The site on this target, the ferredoxin subunit of a non-heme iron oxygenase from Actinomycetota, posed a problem of mixed chemistry. Formed almost entirely by loops, it placed histidines, charged side chains and exposed backbone beside a small nonpolar patch. A binder had to cover that surface without leaving buried polar groups unpartnered.

Target sequence: MTELTRLCALDDIDPEAGLRVDVGELRIALVRIDDDVYAIGDRCSHADVSLADGEVDVDDCAIECPKHGSLFSLTTGEPLSMPAVRPVPVYSIEVVGPDVMLRPAAADQAPDVPAQESS

Starting design, a 90-residue minibinder: SYYARYAGRLMTREEVVDDLEFTREVIEELIELSDRGELSPEQFEEAAGYQLMDIEELLEQIGGRFPDLRRIAEELYERAEEGMEERRRR

The predicted pose of the binder on its target:
């Protein structure tokens, strides 16, 4: 289960806009800024609405929830403004040729426990 | 506006149940975060206040329909208000 899963074509996502995709049980908002694509959980953590329908804030690399206006970071999933107080998940994706691909989560855990810098 | 789409349509019972379940989850989350010290009383009041507004709109949508769901909405409203009052007290 280390294979990438195709989500959509890059061209399916309008510039500076979001697109909701559902894959398995995952509900993902794909957000395009130029040719970069970000993937976060689509369900706003404060209101049951689609973040993919929100306005993209290019300068903050974020998207605004369309109901109450909470801004979510596209890179960390963290809310940058109230009323949302909880993050949404962030998914690992890459663009391969014309396609946006979802990188699978590790089978059970992150593969490595980083060594602490020793004395 | 976002709600203009719904002005001419009544919510079904199932839609009201789903909205109440999401609202309950948000309120419980706000309480939990506040109890862990991850929200100030002011942050709790702001976030919970948006939930109160959403419940008020839901109660208007329900009207006289679904008295059992209306009671649940009123209990959630009261829970959020009590949470705000408890955090104001020191």
């Amino acid at each position: 289960m280390t294979e990438l899963t195709r989500l959509c074509a890059l061209d399916d996502i309008d510039p500076e806009a979001g697109l909701r995709v559902d894959v398995g049980e995952l509900r993902i908002a794909l957000v395009r800024i130029d040719d970069d694509v970000y993937a976060i959980g689509d369900r706003c953590s404060h209101a049951d609405v689609s973040l993919a329908d929100g306005e993209v804030d290019v300068d903050d690399c974020a998207i605004e929830c369309p109901k109450h206006g909470s801004l979510f970071s596209l890179t960390t999933g963290e809310p940058l403004s109230m009323p949302a107080v909880r993050p949404v998940p962030v998914y690992s994706i890459e663009v391969v040729g014309p396609d946006v691909m979802l990188r699978p989560a590790a089978a059970d855990q992150a593969p490595d426990v980083p060594a602490q810098e020793s004395s | 506006s976002y709600y203009a789409r719904y002005a001419g349509r009544l919510m079904t019972r199932e839609e009201v149940v789903d909205d109440l379940e999401f609202t309950r989850e948000v309120i419980e989350e706000l309480i939990e975060l506040s109890d862990r010290g991850e929200l100030s009383p002011e942050q709790f009041e702001e976030a919970a206040g948006y939930q109160l507004m959403d419940i008020e709109e839901l109660l208007e949508q329900i009207g006289g329909r679904f008295p059992d769901l209306r009671r649940i909405a009123e209990e959630l409203y009261e829970r959020a208000e009590e949470g705000m009052e408890e955090r104001r007290r020191r």

All structures and outcomes here reflect how a structure prediction model saw the interface, and none was measured in a laboratory.

The starting design engaged the target through its second and third helices. From helix 2, F22 lay against target R43, H46, A47 and D48, while E29, L30 and L33 reached target V85 and R86. Helix 3 met target H46, K67, H68, M82 and P83. Each step made one replacement in the binder and was compared with the best design so far.

## Step 1: Y50F

Y50F left predicted binding about the same. The tyrosine, in helix 3, had rested against target H68 and P83, and phenylalanine kept both contacts. Since the two differ only by a hydroxyl, the ring appeared to be the part that mattered. The starting design was retained.

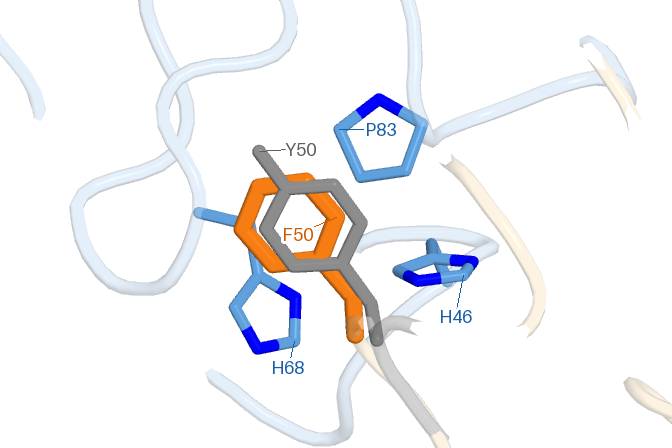
Binder replacement Y50F near target H46, H68 and P83, with the old side chain in gray, the new one in orange and target residues in blue. In every panel, a dashed line is a polar contact in that particular model; the description keeps to bonds found in a majority of the models.

## Step 2: L33A

With L33A, predicted binding was essentially unchanged. The helix 2 leucine had made a nonpolar contact with target V85, whereas alanine had no consistent contact with the target. That contact therefore seemed to contribute little, and the replacement was not adopted.

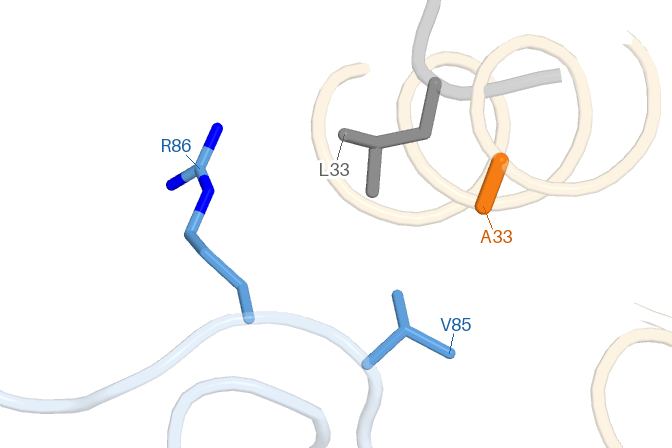
Binder replacement L33A beside target V85 and R86.

## Step 3: L39K

L39K was predicted to weaken binding and was discarded. L39, in the loop between helices 2 and 3, had only grazed target V85, yet the lysine variant could not be placed on the target with confidence. So light a contact did not explain the result, although a charge may have been unwelcome beside the valine or within the binder's own fold.

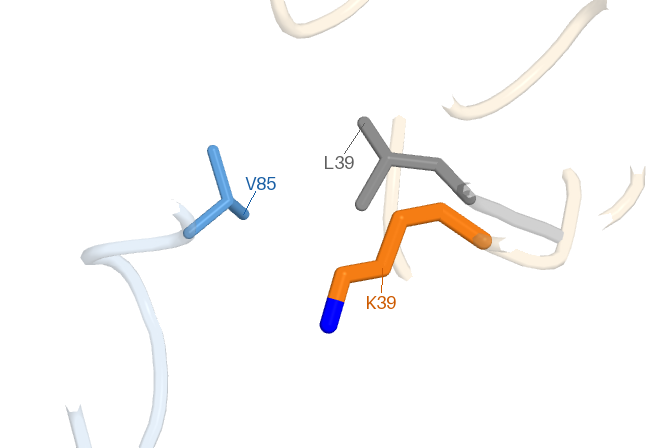
Binder replacement L39K near target V85.

## Step 4: D54R

D54R made the design less likely to bind, by the model. The helix 3 aspartate had formed a salt bridge with target K67 and a hydrogen bond with target H68; with arginine, no reliable binding arrangement emerged. The charge reversal probably exchanged attraction to K67 for repulsion, while also adding bulk. D54 was kept.

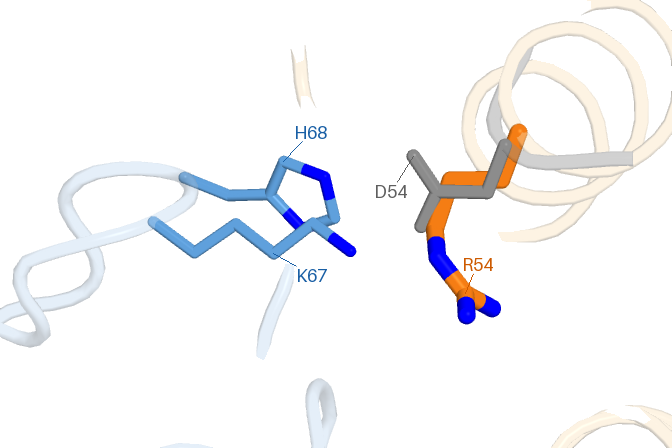
Binder replacement D54R with target K67 and H68, the variant laid onto the earlier design's pose.

## Step 5: A47M

Predicted binding was weaker with A47M. This binder alanine, in helix 3, had sat just within reach of target H46, M82 and P83, and methionine left the position of the binder uncertain. The helix may have approached the target too closely here to admit a long side chain. The alanine stayed.

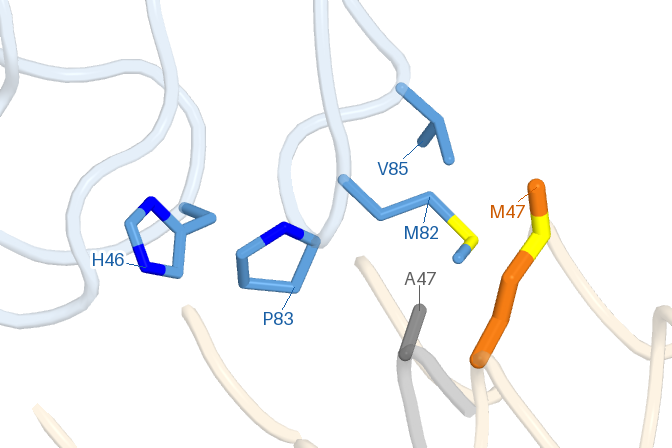
Binder replacement A47M among target H46, M82, P83 and V85.

## Step 6: Y50R

Y50R was predicted to weaken binding. In place of the tyrosine's contacts with target H68 and P83, the model found no dependable way to seat the binder. Given that phenylalanine had been tolerated, the likely cause was the exchange of a flat ring, well suited to histidine and proline, for a flexible, charged chain. The starting design remained the best design so far.

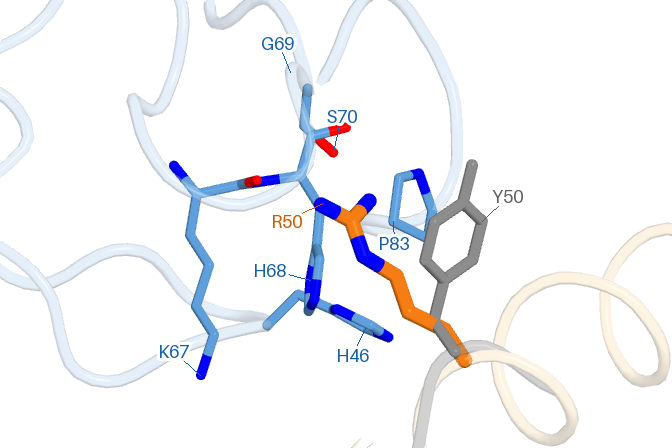
Binder replacement Y50R near target H46, K67, H68 and P83, the variant laid onto the earlier design's pose.

## Step 7: Q51K

With Q51K, predicted binding was much stronger, and this variant became the best design so far. The helix 3 glutamine had lain against target H46 and hydrogen-bonded to both its backbone and its side chain. Lysine kept the packing and the backbone bond but lost the other bond. Elsewhere, binder F22 gained contact with target S45, and binder D54 settled against target H68.

The gain thus did not come from additional hydrogen bonds at this position. A charged amine is a strong donor to a backbone carbonyl, and it may have anchored the helix in a closer overall fit.

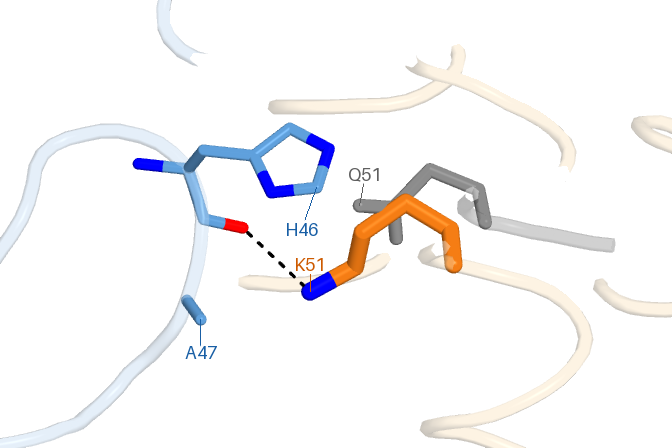
Binder replacement Q51K beside target H46 and A47.

## Step 8: Y50F

Y50F, now made in the design carrying K51, produced no clear change in predicted binding. The tyrosine by this point touched target H46 as well as H68 and P83, and phenylalanine preserved all of these contacts. Binder Y2 also came to lie against target K67, without evident benefit. Y50 was retained.

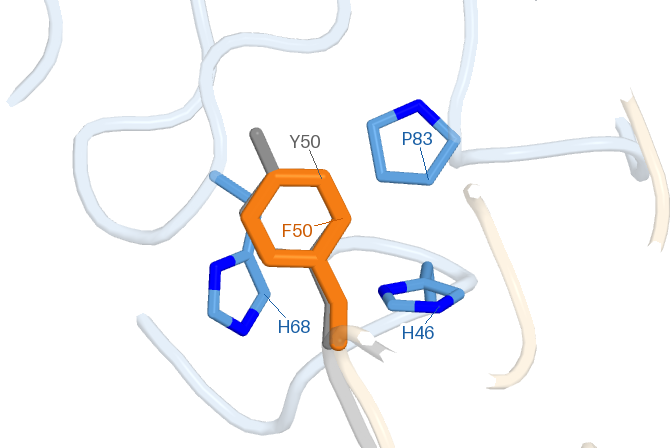
Binder replacement Y50F with target H46, H68 and P83.

## Step 9: S1M

After S1M, the design was about as likely to bind as before, by the model. The N-terminal serine had made no lasting contact with the target, and methionine only brushed target P66. Binder D19 also no longer sat close to the like-charged target D48. Neither peripheral change appeared to count for much, and the serine was kept.

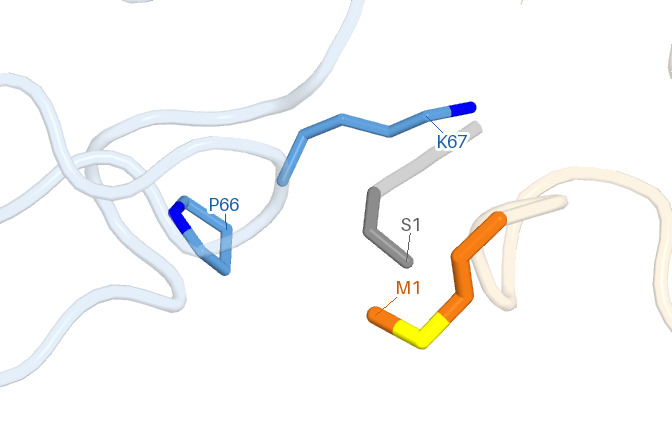
Binder replacement S1M near target P66 and K67, the old binder laid onto the new pose.

## Step 10: K51A

K51A was predicted to weaken binding sharply and was rejected. The lysine had bonded to the backbone of target H46 and lain along that residue, whereas alanine scarcely reached it. Together with step 7, this suggested that position 51 needed both length and a hydrogen-bond donor, although the replacement removed the two at once and could not separate them.

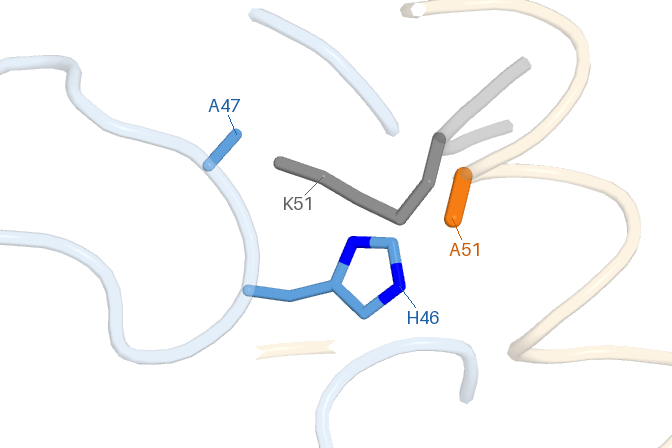
Binder replacement K51A beside target H46 and A47.

## Step 11: A47V

Predicted binding was weaker with A47V. In the best design so far, binder A47 touched target P83 and formed a hydrogen bond through its own backbone to target H46. Valine added contact with target M82 but lost that bond. Binder L30 also parted from target V85, while binder Y2 met target V49. As with methionine, the added bulk probably displaced the helix, and alanine was again kept.

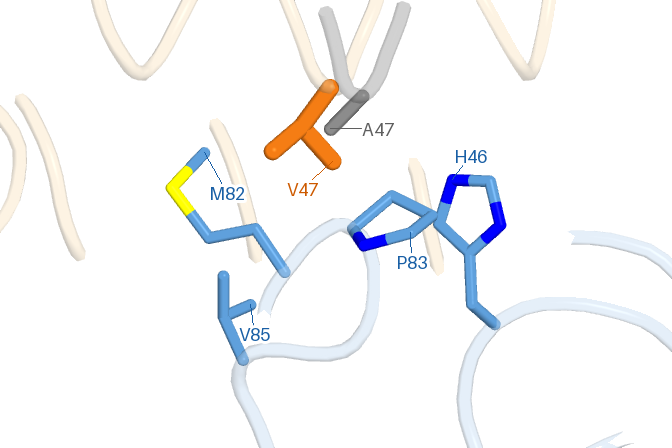
Binder replacement A47V among target H46, M82, P83 and V85.

## Step 12: F22V

By the model, F22V made the design less likely to bind. The helix 2 phenylalanine had spanned target R43, S45, H46, A47 and D48, and the smaller valine no longer reached S45 or H46. Binder E25 gained a salt bridge with target R43, and binder D19 moved clear of target D48, but these changes apparently did not make up for the lost coverage. F22 stayed.

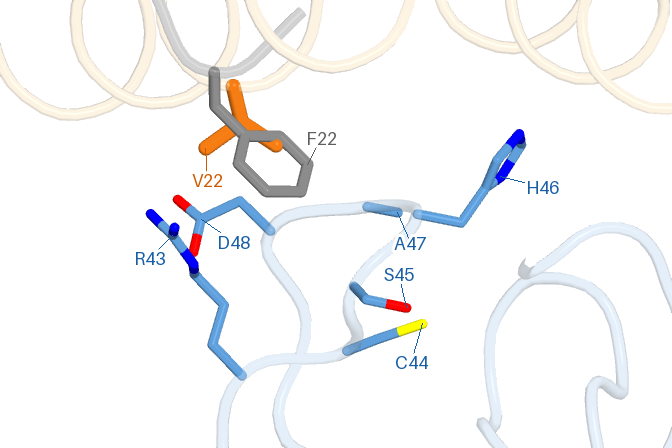
Binder replacement F22V along the target loop from R43 to D48.

## Step 13: V26H

V26H left predicted binding far weaker. The valine, one turn along helix 2 from F22, had rested against target H46, and the histidine variant could not be docked with any certainty. A larger, polar ring plausibly crowded a space that suited a compact nonpolar group. The replacement was dropped.

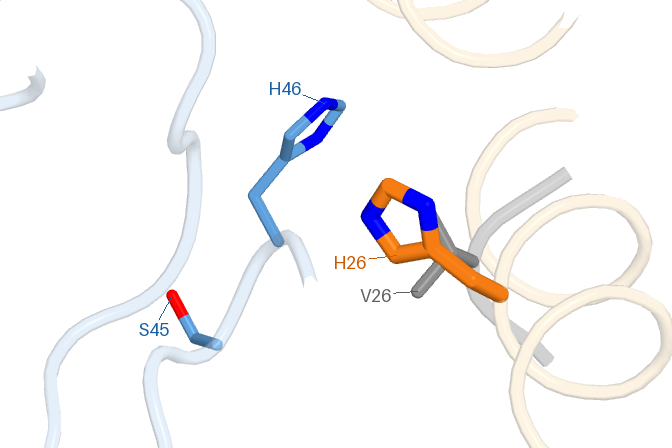
Binder replacement V26H beside target S45 and H46.

## Step 14: E46I

E46I was predicted to strengthen binding and was carried forward with Q51K. Both the helix 3 glutamate and the isoleucine lay against target M82, so the partner was unchanged. The difference was probably chemical: methionine offers a carboxylate no charge to pair with, whereas isoleucine can bury hydrophobic surface against it.

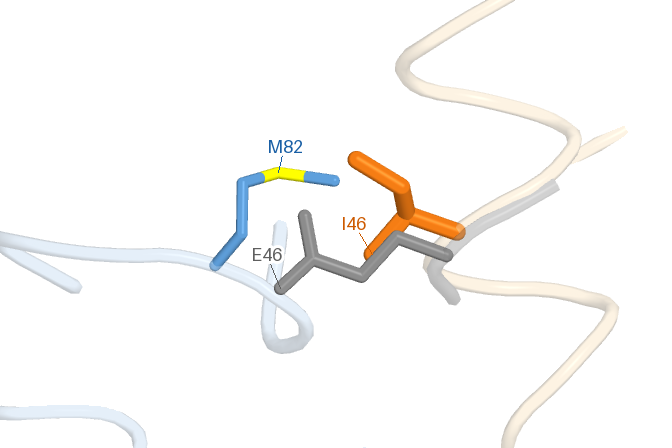
Binder replacement E46I next to target M82.

## Step 15: E29D

With E29D, predicted binding was stronger, and the best design so far became Q51K+E46I+E29D. The helix 2 glutamate had lain against target R86 without pairing with its charge. Aspartate, shorter by one methylene, formed a salt bridge, presumably because its carboxylate was better placed. Binder L33 lost its contact with target V85, which step 2 had suggested was dispensable.

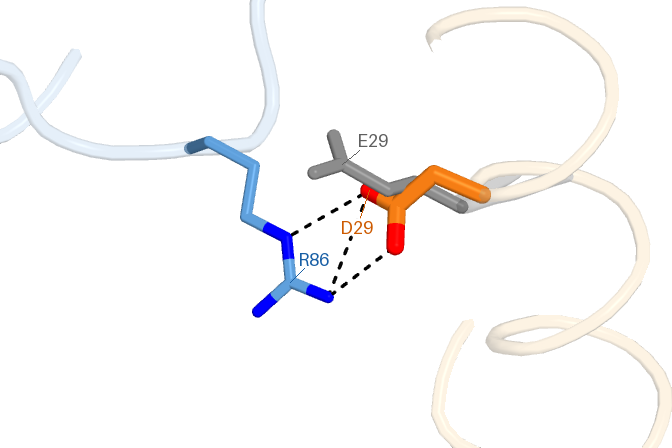
Binder replacement E29D next to target R86.

## Step 16: Y50F

Y50F, made in this updated design, had no appreciable effect on predicted binding. Either ring met target H46, H68 and P83. The hydroxyl thus appeared to offer neither an advantage nor a penalty, even after the nearby change at binder position 46. Tyrosine was retained.

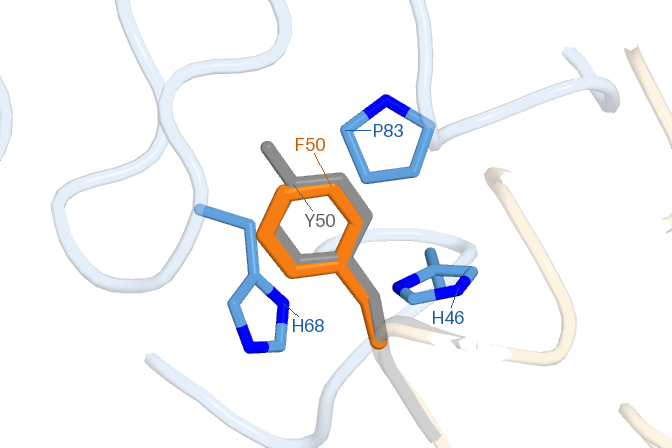
Binder replacement Y50F against target H46, H68 and P83.

## Step 17: K51A

K51A made the design much less likely to bind, by the model, and was not adopted. The lysine's bond to the backbone of target H46 disappeared, leaving only a marginal alanine contact, and binder Y50 also lost touch with that histidine. A new hydrogen bond from binder R5 to the backbone of target D48 did not compensate. The gains at binder positions 29 and 46 had evidently not relieved the dependence on K51.

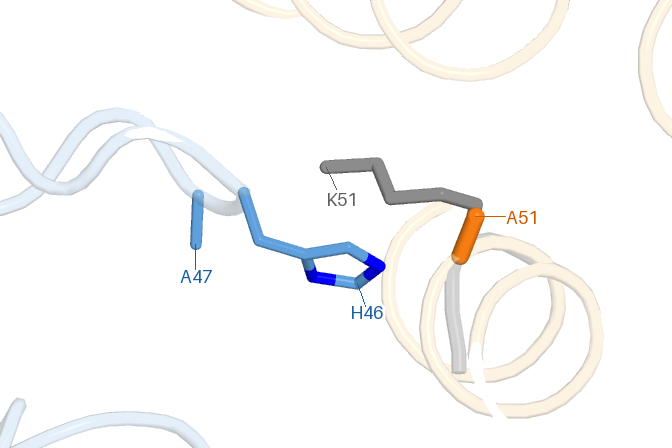
Binder replacement K51A near target H46 and A47.

## The final design

The best design overall was Q51K+E46I+E29D. Its predicted binding was much stronger than that of the starting design, and its interface was modelled with confidence.

Final sequence: SYYARYAGRLMTREEVVDDLEFTREVIEDLIELSDRGELSPEQFEIAAGYKLMDIEELLEQIGGRFPDLRRIAEELYERAEEGMEERRRR

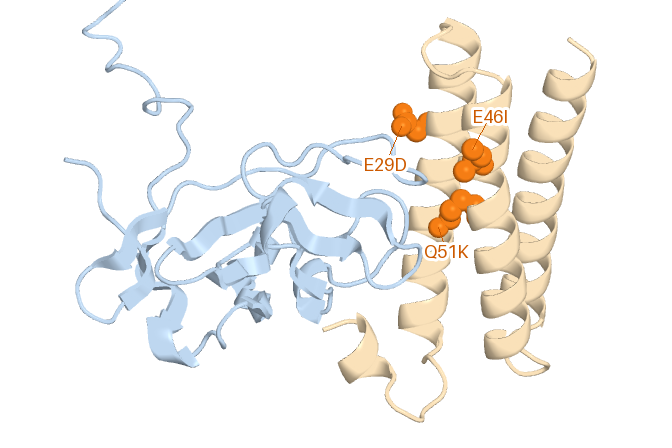
The whole final complex, with the target in pale blue, the binder in pale orange and the side chains that differ from the start as orange spheres.

## What the predictions favored

The predicted interface centered on target H46, which was surrounded by binder F22, V26, A47, Y50 and K51. The predictions favored lysine at position 51 to bond with the target backbone, a broad aromatic ring at 22, a compact nonpolar side chain at 26 and a small one at 47. Position 50 accepted either tyrosine or phenylalanine against target H46, H68 and P83.

Around this center, the predictions favored matching the local chemistry: a hydrophobic residue at binder position 46 for target M82, and aspartate at 29 for target R86. They also favored aspartate over arginine at 54, which in the final design bonded to target H68 while binder E57 paired with target K67. Positions 1 and 33 tolerated the replacements tried. Binder D19 and R36 remained near like charges on target D48 and R86, respectively, but neither was replaced, so their cost was unknown.

The changes to avoid, by these predictions, were shortening K51 or F22, enlarging binder A47, putting histidine at 26, and introducing a positive charge at 39, 50 or 54.